Mutating a minibinder against an ABC-type transport auxiliary lipoprotein component

The target was an ABC-type transport auxiliary lipoprotein component domain-containing protein, modelled with this sequence: MMKVWTLALVLVLSACSSSNTQKTYYQLPVIADTNITQTAVTQGHPLWVEHVSVADYLVNTGLVYQTNDVQYVIASNNLWASPLDQQLQQALVANLGHKLPGWVVTTQPQGSEQAVLNVSVTGFHGRYDGNVVVRGEWMLTYQGKVLKRPFNVVLPQTEDGYDALVRTLAQGWQQVSQSIAQQAGALN

The starting design was a minibinder of 64 residues: SEEADELREAIALAKRVKKMLIQSFDQGARSKKGLSDDEIEQHPSQIVRVNRLIAALQAELAAQ

Predicted starting complex, target first:
Amino acid sequence: MMKVWTLALVLVLSACSSSNTQKTYYQLPVIADTNITQTAVTQGHPLWVEHVSVADYLVNTGLVYQTNDVQYVIASNNLWASPLDQQLQQALVANLGHKLPGWVVTTQPQGSEQAVLNVSVTGFHGRYDGNVVVRGEWMLTYQGKVLKRPFNVVLPQTEDGYDALVRTLAQGWQQVSQSIAQQAGALN
Amino acid sequence: SEEADELREAIALAKRVKKMLIQSFDQGARSKKGLSDDEIEQHPSQIVRVNRLIAALQAELAAQ
């Protein structure tokens, strides 16, 4: 019987012995590249992204890992470069602008007949099993009607490191943005 | 086949190692001392590598 699998498992464990004690600051990547450099949109469906809130444990500056069903740890050396709620709002506006080309997506009220979006994020973290969790709910109000949907996106982290964690979190946030865009588009 | 059985055994072993890593991470987080900076940073890398090994073995088994 070959011991090759045992050696492979040992190599997996030993390869992770080094660590970086310098502080690293992360920002969520946003979609920058739609060549919509000139928005000629003077008329379109206004969508006001009013508020993106995060649960209290996500307000801290460190990246978060879930360690069991009820506990989290916060990284000491891998930090958000700016408040997470602000980053999520900025990324959401950018993502929705790309996904809803017939809409004017802003962070400021536009006056009459605007759709209003609010998002509450209760999970935005790595997890002990190698997955990444983006969880919460959003509420869209338009013409007196309210649509409220939970989201619970779970994605595998497939590359090493905290930069890969951040990119995987951003992918999860893009999936949430897609779900919102599909529902907002259906209101027409 | 004998190759498929060896692959299944390797997958089972890798999954047991994954469970041990998860348990160690949880126990460290719950201890009075808590997880050190190194332990917090090392765990995701270990899990990703074990997950890659499991996925590679499962792909090879499916090709049998």

The binder met the target with two helices. The site included a hydrophobic target helix bearing Trp5, Leu9 and Val12, a strand surface around Tyr65, Thr67 and Val73, and loops carrying Tyr128 and the acidic Asp129, Glu159 and Asp160, with Tyr162 close by.

Each variant was built on the best design so far, called the working design, and compared with it. All structures and outcomes here were computed, and none was measured in an experiment.

1. For the P44R and L57A variant, predicted affinity rose relative to the starting design. In the binder's second helix, Pro44 had rested against target Tyr65. Arg44 kept that contact and added hydrogen bonds to the target's Gln157 and Arg127 backbone. Further along, Ala57 met target Trp5, where leucine had made no lasting contact. The new bonds or the removal of a proline from a helix may have helped, though neither mutation was tested alone. This became the working design.

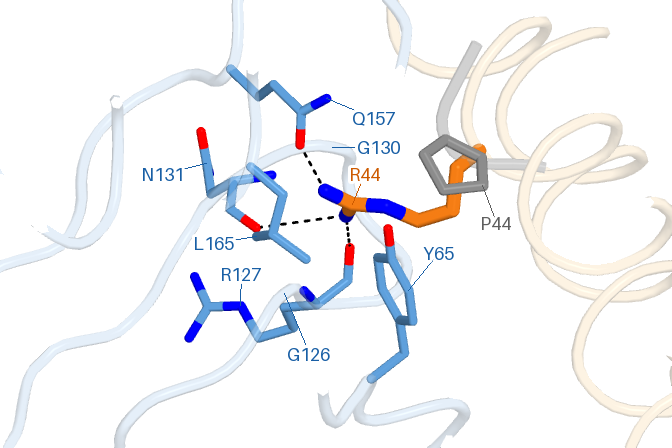
P44R near target Tyr65, Arg127 and Gln157, with the old side chain in gray, the new one in orange and target residues in blue. Each close-up shows one of several predicted models, with close polar atoms joined by dashes; a bond that most other predictions lack is treated as absent in the text.

2. A10V and V50M made the modelled interaction neither stronger nor weaker. Binder Val10 touched target Trp5 just as alanine had. Met50 spread beyond valine's contact with target Val12 to reach Leu9 and Leu13, but binder Val17 and Leu21 lost their respective contacts with those leucines. One set of hydrophobic contacts may simply have replaced another, and neither mutation was kept.

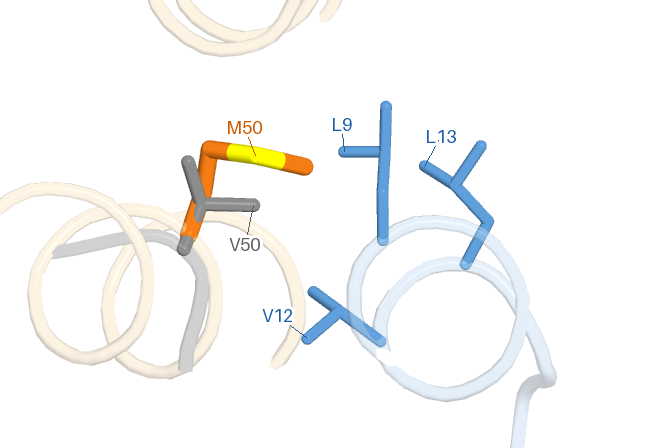
V50M beside target Leu9, Val12 and Leu13.

3. L21F and R44S made the design a far better predicted binder. In the first helix, Phe21 offered a larger, aromatic surface to target Leu13, which leucine had also touched. Ser44 gave up arginine's hydrogen bonds and formed one with target Tyr65. Nearby, binder Ile40 gained contact with target Tyr162, and Ile47 with target Tyr128. The small serine may have let its neighbours settle closer, although its share of the gain could not be separated from the phenylalanine's. Both were carried into the working design.

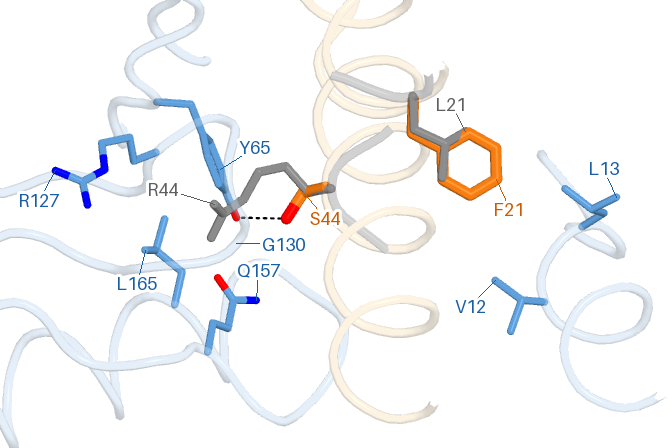
R44S and L21F with target residues including Leu13, Tyr65 and Gln157.

4. With R30L and I40Q, computed affinity fell sharply. Binder Arg30 had only grazed target Asn68 and Gln71, and Leu30 settled against Gln71. Ile40 had sat among target Tyr65, Val73 and Tyr162, whereas Gln40 lost Tyr65 and hydrogen-bonded to Tyr162. A polar amide probably suited this largely hydrophobic cluster poorly, though the loss of arginine could also have contributed. The variant was dropped.

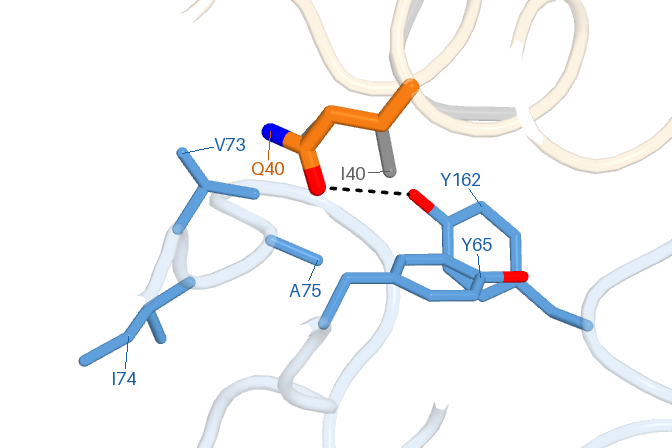
I40Q among target Tyr65, Val73 and Tyr162.

5. E41I and R49K left the predicted interaction about as strong as in the working design. Binder Ile41 retained glutamate's contacts with target Gly161 and Tyr162 and added Tyr65. Lys49 preserved arginine's salt bridge to target Asp160 and its contact with Val12, suggesting that either positive side chain could serve there. The working design stayed as it was.

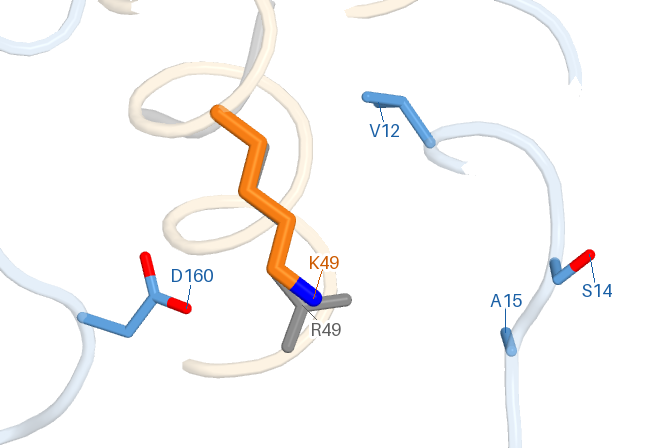
R49K near target Val12 and Asp160.

6. V17E and D38H gave an equivalent predicted binder. Binder position 17 switched from target Leu9 to Leu13. Asp38 had touched target Ser19 and bonded to the Asn20 backbone, while His38 shifted along that loop to Ser17 and Ser18, bonding to the Ser18 backbone. Both positions found substitute partners, which may explain the tolerance. Neither mutation was retained.

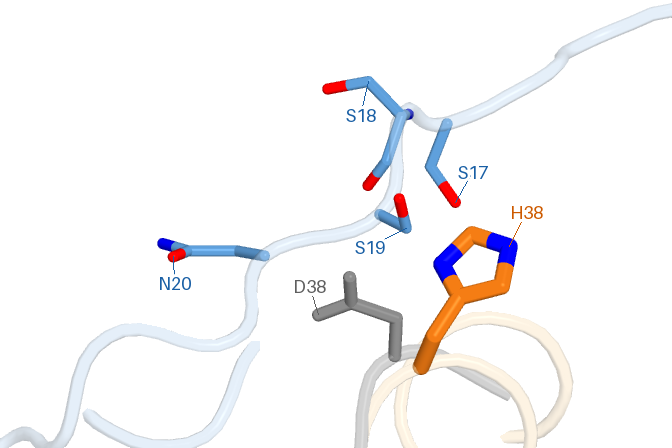
D38H beside the target loop from Ser17 to Asn20.

7. For the E41S and A57L variant, expected affinity stayed level. Binder Ser41 still touched target Tyr162 but no longer reached Gly161, and restoring Leu57 removed that position's contact with target Trp5. Unless the effects cancelled, neither contact mattered much, which hints that position 44 drove the gain in the first variant. The working design kept Glu41 and Ala57.

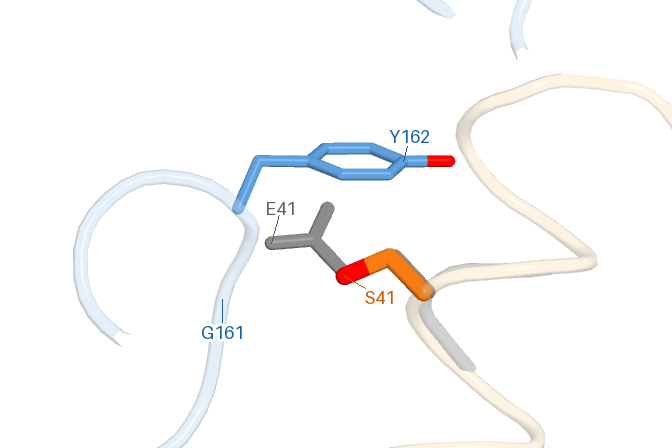
E41S next to target Gly161 and Tyr162.

8. D37S and D38N made the modelled interaction weaker. Binder Asp37 had hydrogen-bonded to the target backbone from Ser76 to Asn78 and to the Asn78 side chain. The shorter Ser37 kept part of this network but lost Asn78 and a contact with Ala75. Asn38 moved its backbone bond from target Asn20 to Ser18. Since a similar shift had been tolerated with histidine, the thinner network at position 37 was the likelier cause. The variant was set aside.

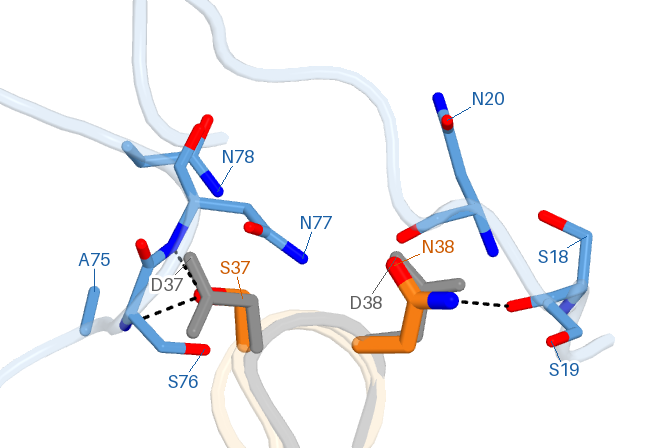
D37S and D38N with target Ser18 to Asn20 and Ala75 to Asn78.

9. F21L and I47F made the design a far poorer predicted binder. Back as leucine, binder position 21 lost its hold on target Leu13. Phe47 kept isoleucine's contacts with target Tyr128 and Asp129 and added Gly130. Elsewhere, binder Ile40 lost target Tyr162, and Arg52 lost its salt bridge to target Glu159. This fits a useful role for Phe21, but a bulky ring at 47 could equally have disturbed the second helix. Both mutations were discarded.

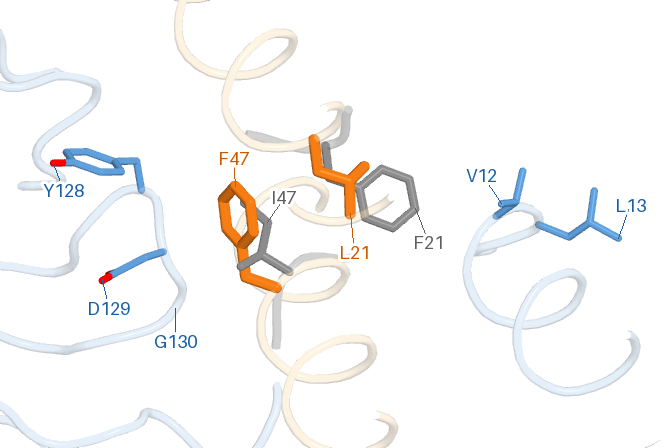
I47F and F21L with target Val12, Leu13 and Tyr128 to Gly130.

10. With I40E and E41M, predicted affinity fell relative to the working design. Binder Met41 touched target Gly161 and Tyr162 as glutamate had. Glu40 still lay against target Tyr65 and Val73, and hydrogen-bonded to Tyr162. Partly burying a charge in place of isoleucine probably cost more than that bond returned, echoing the glutamine variant. The pair was not kept.

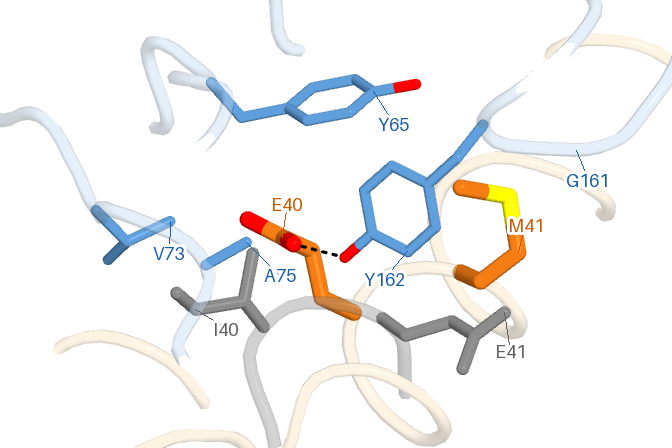
I40E and E41M near target Tyr65, Val73, Gly161 and Tyr162.

11. D38E and A56E made the computed interaction neither stronger nor weaker. Binder Glu38 lost aspartate's contacts with target Ser19 and Asn20, and Glu56 lost alanine's contact with target Trp5. Neither found a stable new partner, so the original contacts appeared dispensable. The working design was unchanged.

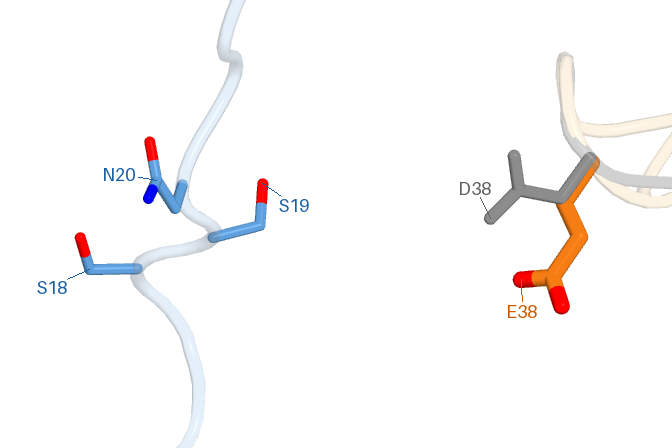
D38E with target Ser18, Ser19 and Asn20.

12. I22V and F25S produced a far poorer binder in the predictions. In the binder's first helix, Val22 maintained isoleucine's contact with target Tyr128. Phe25, however, had spanned target Tyr65, Thr67, Val73 and Tyr128, and serine only brushed Thr67. Removing the ring from this broad, partly aromatic surface was the most plausible cause, and the variant was dropped.

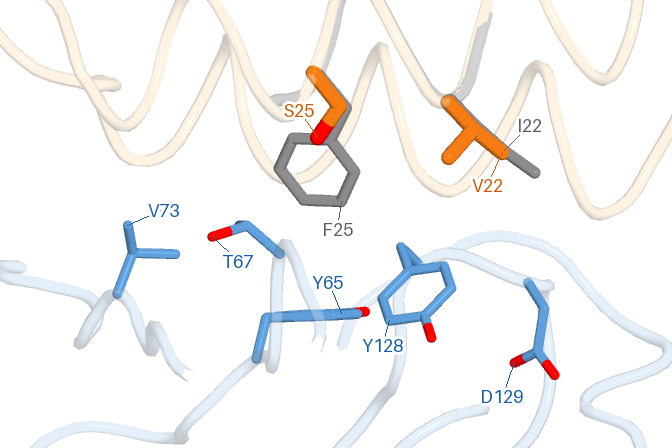
F25S and I22V with target Tyr65, Thr67, Val73 and Tyr128.

13. For the D38P and I40E variant, modelled affinity fell steeply. Binder Glu40 again placed a charge against target Tyr65 and Val73 while bonding to Tyr162. Pro38 touched target Ser19 but lost the bond to the Asn20 backbone. The drop exceeded that of the earlier I40E variant, perhaps because proline also strained the helix, though the contacts did not settle this. Neither mutation went forward.

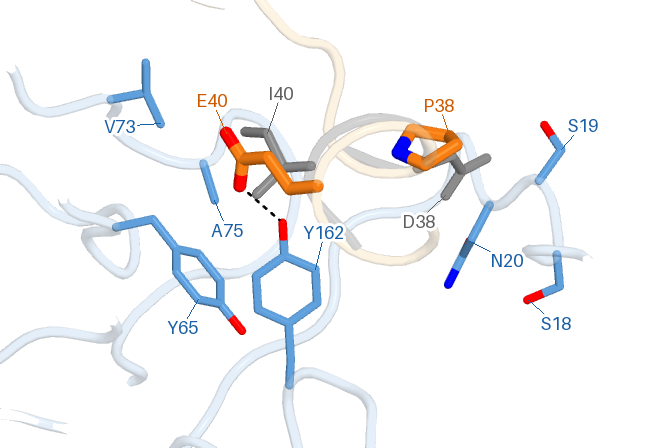
I40E and D38P with target Ser19, Asn20, Tyr65, Val73 and Tyr162.

14. F25N and S44W weakened the predicted interaction. Binder Asn25 held none of phenylalanine's contacts. Trp44 lost serine's hydrogen bond to target Tyr65 but still touched that residue, reached Gly126, Gly130, Val132, Gln157 and Leu165, and bonded to the Arg127 backbone. The missing Phe25 ring again seemed the likely problem. Whether tryptophan softened the loss or added to it remained open, and the variant was not kept.

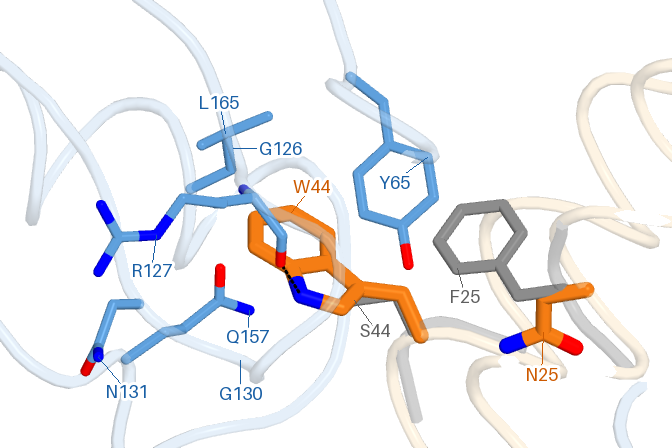
S44W and F25N with target residues including Tyr65, Arg127, Gln157 and Leu165.

15. E9Q and L13R yielded a binder predicted to match the working design. Binder Gln9 lost glutamate's salt bridge to target Lys3, and Arg13 traded leucine's contact with target Leu9 for a glancing one with Thr6. Binder Phe21 gained contact with target Val12. These early positions in the first helix seemed to contribute little, and the mutations were not adopted.

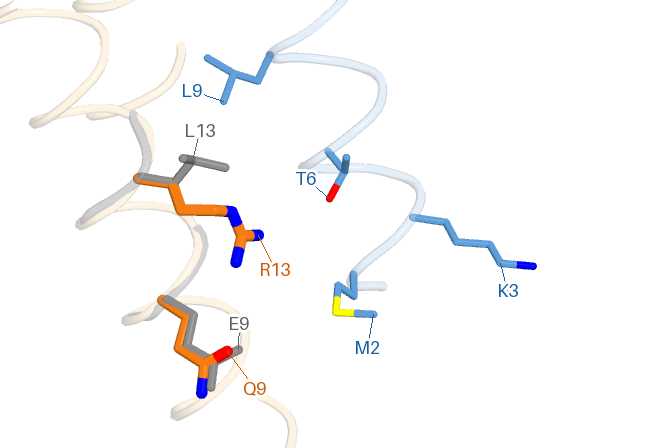
L13R and E9Q near target Lys3, Thr6 and Leu9.

The best design overall was variant 3, which differed from the start by L21F, P44S and L57A. It was predicted to bind far better than the starting design, with a confidently modelled interface.

Its sequence was: SEEADELREAIALAKRVKKMFIQSFDQGARSKKGLSDDEIEQHSSQIVRVNRLIAAAQAELAAQ

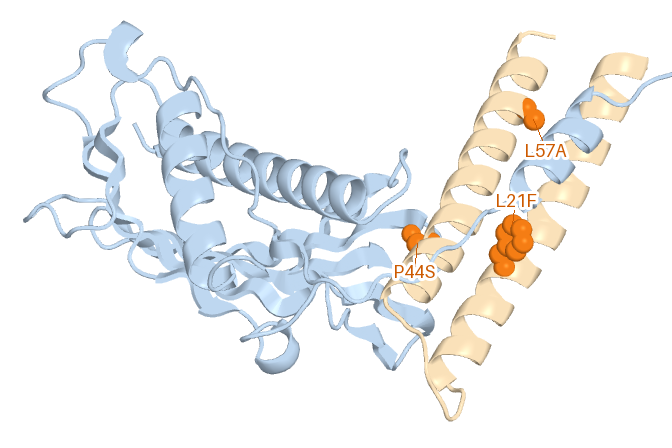
The whole final complex, with the target in pale blue, the binder in pale orange and the side chains changed by L21F, P44S and L57A as orange spheres.

For this target, the predictions favored a hydrophobic centre: an aromatic ring at binder position 25 across target Tyr65, Thr67, Val73 and Tyr128, and a nonpolar side chain such as isoleucine at 40 among target Tyr65, Val73 and Tyr162. Around it they favored binder Asp37 bonding to target Ser76 through Asn78, and the combination of Phe21 against target Leu13 with Ser44 bonding to target Tyr65. Either arginine or lysine at binder position 49 paired with target Asp160, while binder positions 9, 10, 13, 17, 38, 41, 50, 56 and 57 each tolerated a substitution.

Because mutations came in pairs, these individual roles are inferences. Within that limit, the predictions argued against small polar residues at binder position 25, polar or charged ones at 40, shortening Asp37 to serine, and combining leucine at 21 with phenylalanine at 47. They favored keeping the hydrophobic centre intact over trading it for new hydrogen bonds.